Student: Which surface of the target does the binder cover?

Tutor: The target is a CN hydrolase domain-containing protein from Bdelloidea. The binder, a 70-residue minibinder, pairs with one of its strands and covers neighbouring helices and hydrophobic side chains. All structures and outcomes here are computed, not measured.

Student: The target sequence is: MLSLIAVLYAFNLYFIASTANNVTVALLQMLSSNNTKENILIADKYCRQAAQLNADIALMPEMWNIGYLALFPGYNALNEEPVRDWLELAVDRSSSYIAHFRALAIELNMAIGVTYLEKHANGTLPPKNSLTLIDRFGREILHYSKVHTCD

The starting binder is: MKIYIVKINDRIKVIILFDEKKKSFQKQRLVVELDDGSWLVIPFVVENDDDDDGDDKIKIFADVFYHSDD

The two are predicted to dock like this:
Amino acid sequence: MLSLIAVLYAFNLYFIASTANNVTVALLQMLSSNNTKENILIADKYCRQAAQLNADIALMPEMWNIGYLALFPGYNALNEEPVRDWLELAVDRSSSYIAHFRALAIELNMAIGVTYLEKHANGTLPPKNSLTLIDRFGREILHYSKVHTCD
Amino acid sequence: MKIYIVKINDRIKVIILFDEKKKSFQKQRLVVELDDGSWLVIPFVVENDDDDDGDDKIKIFADVFYHSDD
């Protein structure tokens, strides 16, 4: 197991080398609402505050676009209505949700780790737990997904 | 909004922007692609170090996971 210091040095040298020698990471510990449009505005506010504190990168909590549904106890496999609503909220990489934070990253001159429930191209497959890292120039420099694990 | 500042070392600082209505910290992660195409996943886990809750001490844990794209 690598030490936390060694991991953070690798992260600093490898990923954020385009920033100065120092790196400030903002962790956005936000509380979601039951409205995905409102969740965009909440994250927008926290990103702006992170930028005012000179963060180089701001990271959203897991699956931020659907936040309240991730906390809903019946959304797993047994309740069709919440599952159907959940699938309707999944986005792809061309969505307005991603576009909002691409524009914001450029405006704030700050990288943003955008998290979301991602559609499969095949609508019958389960959606993915995804993160897209958008740099200060609006470029999507990393896309990472894992299959949402069962309970 | 509460703001916590944690200096990891001389080069890396973490700022936590915390909604006061939240009851606990959530996991967050950063993913880094290495030169060989594999991935390094860094989950940030933030916890209070609170035997007696007299001090709000913040701990950050990270685990490293490699993924190769084979």

Binder Q28 touches target L27, M60 and P61, and hydrogen-bonds to target Q29 and the L28 and L59 backbone. Does Q28N send binding up, down or nowhere?

Tutor: Up, in the prediction, so it carries forward. Asparagine keeps target L27 and Q29 and bonds to the L59 and M60 backbone. The shorter amide probably fits this site better.

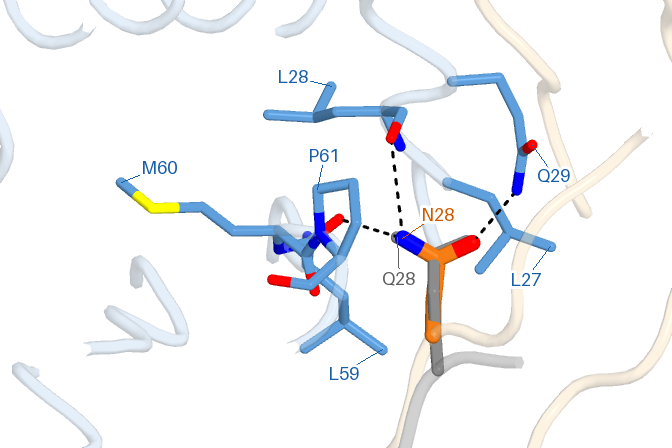
Q28N among target L27, Q29, L59 and M60, with the old side chain gray, the new one orange and the target blue. Only one of the repeated predictions is pictured each time, with dashes for its possible hydrogen bonds; the description keeps to bonds found in a majority of the models.

Student: Binder F25 and N28 contact target Q29, and binder R29 forms a salt bridge with target E62. Is F25M with N28G and R29Q a gain-of-affinity mutant?

Tutor: No, predicted affinity falls. All three positions lose steady contact and the binder shifts. Removing both the amide and the salt bridge may loosen it.

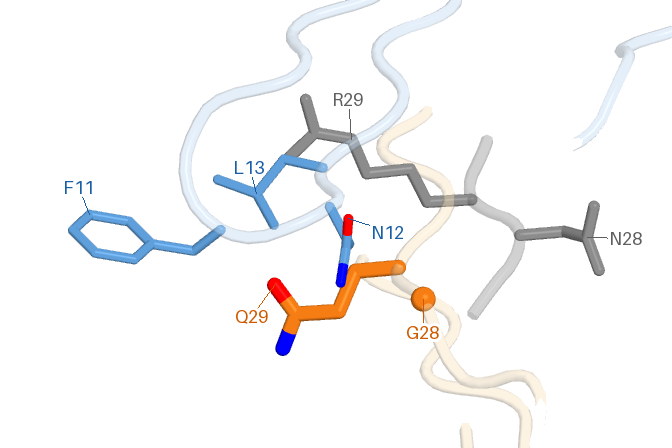
R29Q and N28G in overlaid designs, with target F11, N12 and L13.

Student: Binder F44 rests on target V25, L27 and L59. Could F44R give a tighter hold?

Tutor: No, a looser one is predicted. Arginine finds no lasting partner and the binder moves, probably because charge suits this hydrophobic patch poorly.

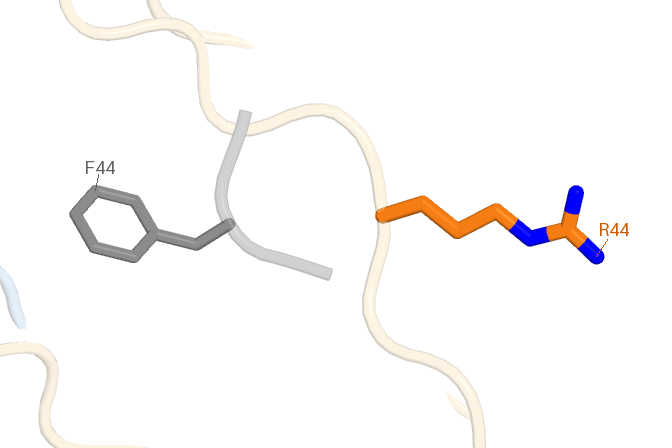
F44R in overlaid designs, with no target residue near enough to draw.

Student: Binder R11 touches target L8 and pairs backbones with target V23. Up, down or flat for R11Y?

Tutor: Down, as modelled. Tyrosine keeps the pairing and trades target L8 for I5, which doesn't clearly explain the decline.

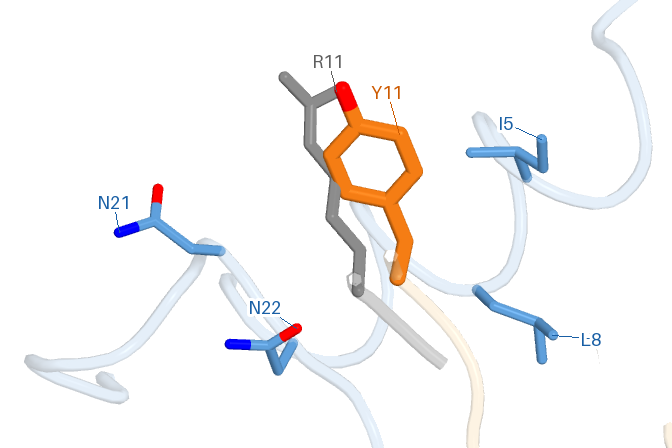
R11Y beside target I5, L8, N21 and N22.

Student: Binder F18 lies against target Q29. Does F18A gain affinity when combined with R11G and R29H, at the pairing and salt-bridge sites?

Tutor: No, computed affinity drops. Glycine keeps the pairing, alanine only grazes the target, and histidine hydrogen-bonds to target E62 in place of the salt bridge. No single substitution can be blamed.

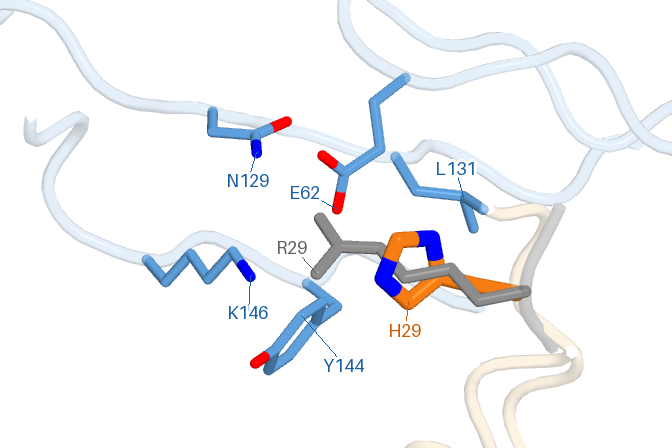
R29H near target E62, Y144 and K146.

Student: Binder I12 touches target L4, binder V14 meets target L27, and binder W39 covers target L142 and Y144. Could I12L, V14A and W39L, plus R11G, tighten the hold?

Tutor: No, the predicted hold is far looser, with no reliable placement. Disturbing several hydrophobic contacts at once may be too much.

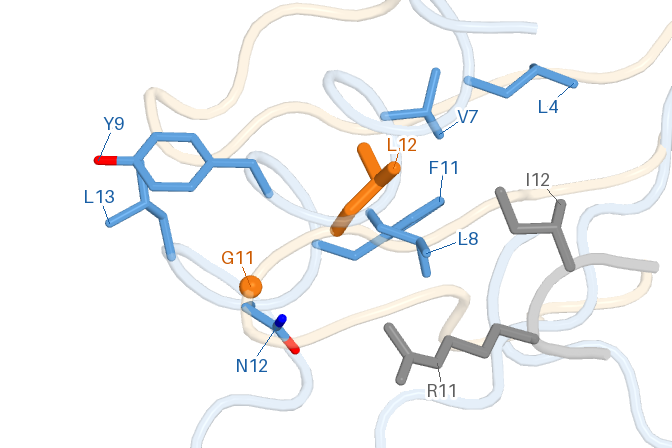
R11G and I12L overlaid on the earlier complex, near target L4, V7 and L8.

Student: Binder L17 nestles against target L28, Y46, Q49 and A50, binder D19 pairs with target Q29, and binder L30 touches target F11 and L59. Which way does binding go with R11K, L17Y, D19E and L30Q?

Tutor: Far down, by prediction, and the binding position becomes uncertain. Tyrosine may crowd its site and glutamine may suit hydrophobic neighbours poorly, but neither is isolated.

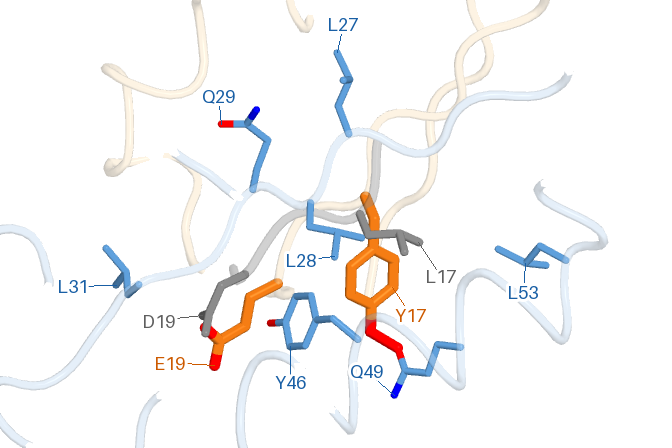
L17Y and D19E near target L28, Q29, L31 and Y46.

Student: Binder V31 touches target L142 and Y144. Does V31N improve affinity alongside D19G and F44Y, at the target's Q29 and L27?

Tutor: No, predicted affinity falls sharply, leaving no dependable arrangement. Polar groups enter hydrophobic contacts while glycine frees the backbone, and either could contribute.

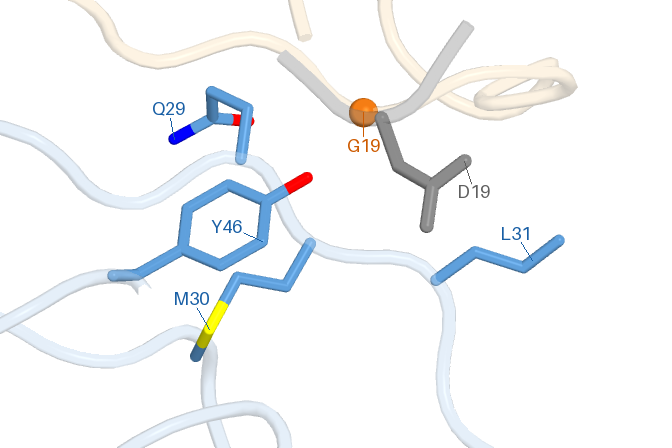
D19G beside target Q29, M30, L31 and Y46.

Student: Binder K21 only brushes target L31. Could K21I grip more tightly?

Tutor: No, the modelled grip is much looser, with no trustworthy placement. So faint a contact doesn't explain it.

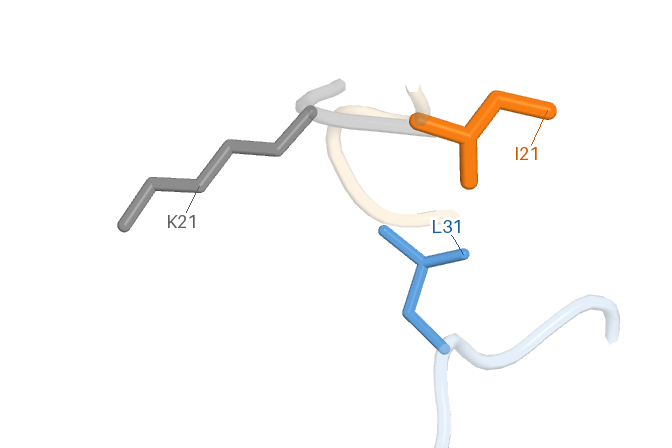
K21I next to target L31.

Student: Binder F25 meets target Q29, the backbone of binder E33 bonds to target Y14, and binder A62 grazes target L4. Up, down or flat for F25Y, E33R and A62V?

Tutor: Down, in the prediction. Valine gains contact with target L2, L4 and V7, but the other two disengage. The binder shifts and its D19 stops pairing with target Q29, so the losses seem to outweigh the gain.

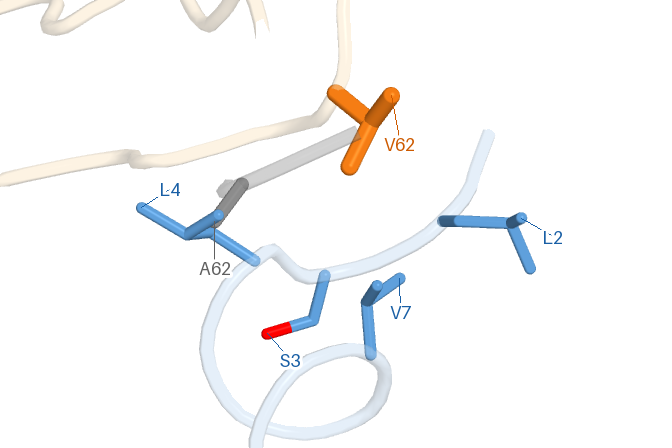
A62V in overlaid designs, with target L2, L4 and V7.

Student: Binder L17 pairs with target L27 and Q29, besides nestling by target L28 and Y46. Is L17K a gain-of-affinity substitution?

Tutor: No, predicted affinity drops steeply and no clear binding position emerges. Burying a charge there is probably costly.

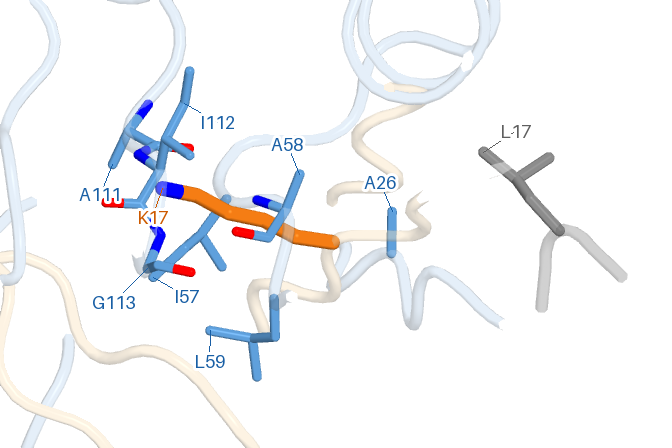
L17K overlaid on the earlier complex, with target A26, I57 and L59.

Student: Binder V14 touches target L27, binder F18 touches target Q29, and binder K22 contacts target Q29 and M30. Could V14A, F18A and K22L tighten the hold?

Tutor: Yes, a tighter hold is predicted, making this the best design so far. Binder A14 makes little contact, A18 still meets target Q29, and L22 lies on target Q29 and L31. Binder Q26 gains a bond to the target's M30 backbone. This loop may seat better, though the credit belongs to the set.

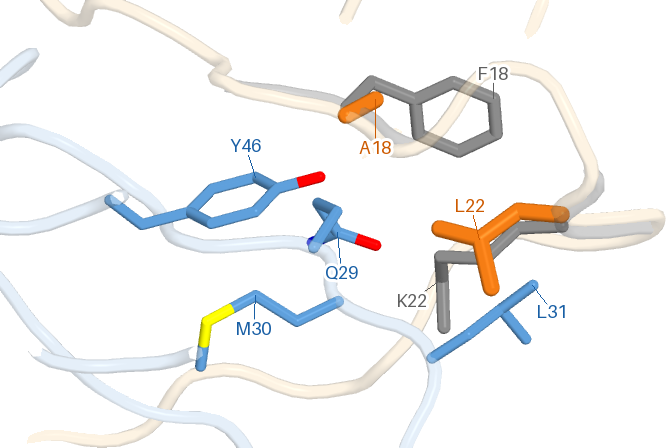
K22L and F18A around target Q29, M30, L31 and Y46.

Student: Binder D19 touches target L31, and its backbone bonds to target Q29 and Y46. What does D19L alone do to binding?

Tutor: Predicted binding goes far down, with no convincing placement. Mutants carrying glutamate or glycine here also fared badly, so aspartate may help shape the loop.

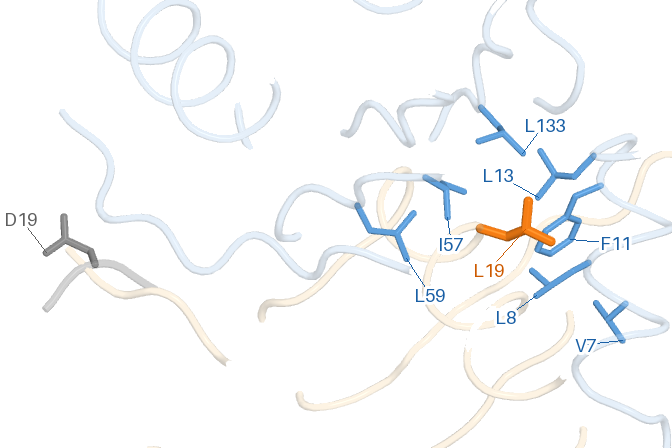
D19L overlaid on the earlier complex, with target V7, L8, F11 and L59.

Student: Binder L22 touches target Q29 and L31, binder Q26 contacts target Q29, M30 and P61, and binder L30 meets target L59. Do L22Y, Q26G and L30F raise affinity?

Tutor: No, computed affinity is much lower and the arrangement is unresolved. The rings may crowd the interface, or the lost glutamine may matter.

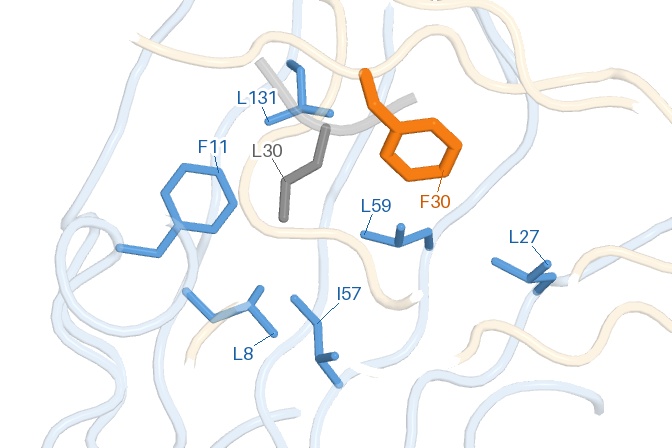
L30F overlaid on the earlier complex, near target F11, L27 and L59.

Student: Binder A14 and I60 graze target L27, and binder A18 meets target Q29. Could A14I, A18M and I60L hold more tightly?

Tutor: No, the modelled hold loosens. The new residues reach target L27, Q29 and L4, respectively, but the binder shifts and its N28 loses target L27 and Q29. Added bulk may displace better contacts.

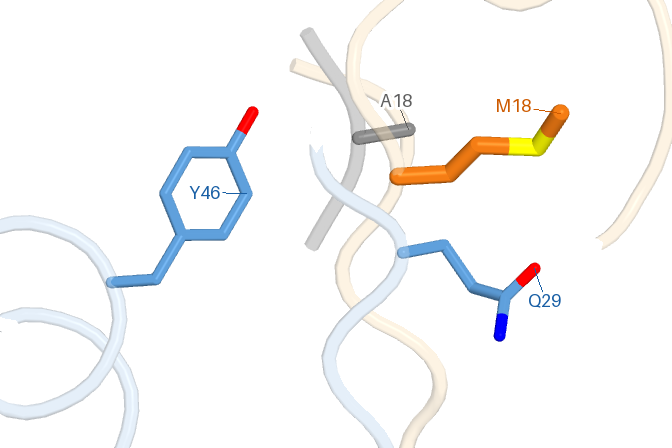
A18M beside target Q29 and Y46.

Student: Binder R11 pairs with target V23, and binder K27 skims target M60 to E62. Binder R29 bridges to target E62 near target K146, while binder E47 has no steady partner. Up, down or flat for R11G, K27T, R29H and E47K?

Tutor: Up, by prediction, and all four are kept. Glycine preserves the pairing, threonine and histidine make only faint contact, and lysine stays free. Binder W39 gains target L142, and binder H67 gains target Y144. Less repulsion from target K146 might help, but R11G and R29H also appeared in a weaker mutant, so context seems to matter.

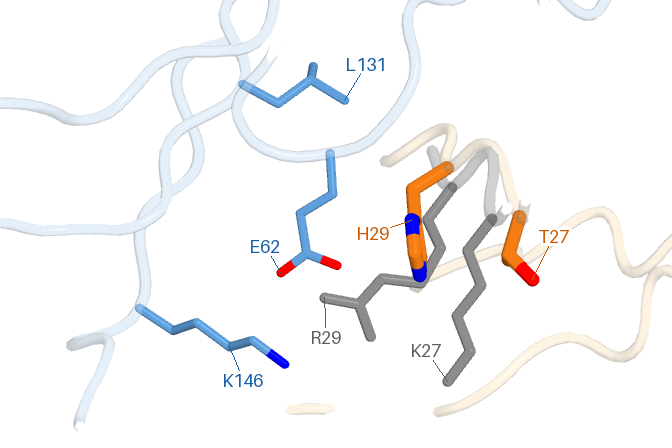
R29H and K27T near target E62, L131 and K146.

Student: Binder I42 sits on target L4 and V7. Is I42Y a gain-of-affinity substitution?

Tutor: No, predicted affinity declines. Tyrosine keeps both contacts and bonds to the target's L4 backbone, while binder W39 loses target H143. The cause is unclear.

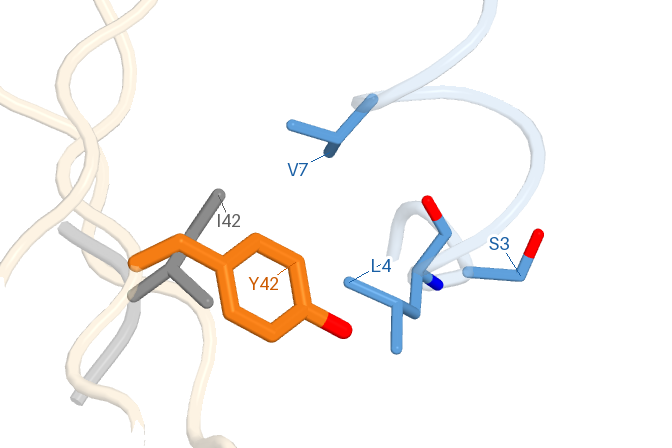
I42Y against target S3, L4 and V7.

Student: Binder Q26 and N28 hydrogen-bond around target Q29, binder V31 touches target Y144, and binder F65 has no steady contact. Could Q26K, N28F, V31A and F65D tighten the hold?

Tutor: No, a far looser hold is predicted. Phenylalanine fits against target L27, Q29 and L59 to P61 but loses the amide's bonds. Lysine keeps only a backbone bond, and alanine and aspartate have no steady contact. Extra packing seems unable to offset those losses.

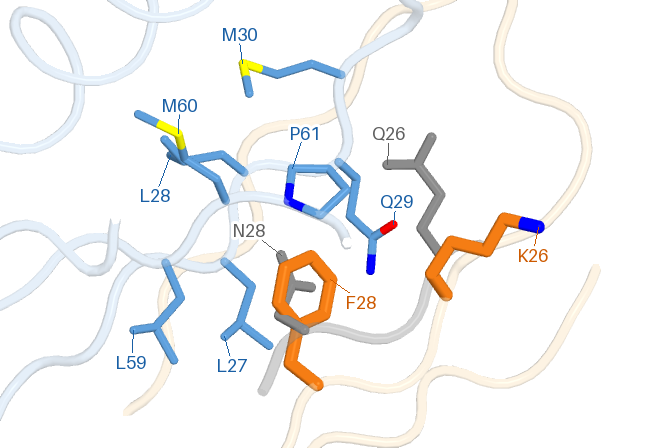
N28F and Q26K among target L27, Q29, M30 and P61.

Student: Which design is best overall?

Tutor: The one carrying R11G, V14A, F18A, K22L, K27T, Q28N, R29H and E47K. It is predicted to bind far better than the start, with a confidently modelled interface.

Its sequence is: MKIYIVKINDGIKAIILADEKLKSFQTNHLVVELDDGSWLVIPFVVKNDDDDDGDDKIKIFADVFYHSDD

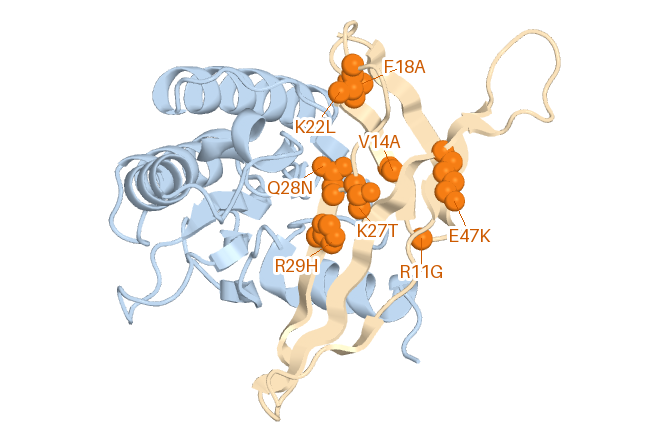
The final complex, with the target pale blue, the binder pale orange and the substituted side chains as orange spheres.

Student: What does this target want from a binder?

Tutor: The predictions favor backbone pairing from binder G11 to D19 along target V23 to Q29, with leucine at binder 17 and aspartate at 19. They favor a short amide at binder 28, bonding to target Q29 and the backbone around L59. Hydrophobic side chains carry the rest: binder F44 on target L27 and L59, binder I42 on target L4 and V7, and binder V31 and W39 on target Y144. Alanines at binder 14 and 18 with leucine at 22 do well as a set, and the salt bridge to target E62 appears dispensable.

The predictions argue against positive charge at binder 17 or 44, tyrosine at 11 or 42, leucine at 19, isoleucine at 21, and extra bulk gained at the expense of hydrogen bonds around target Q29.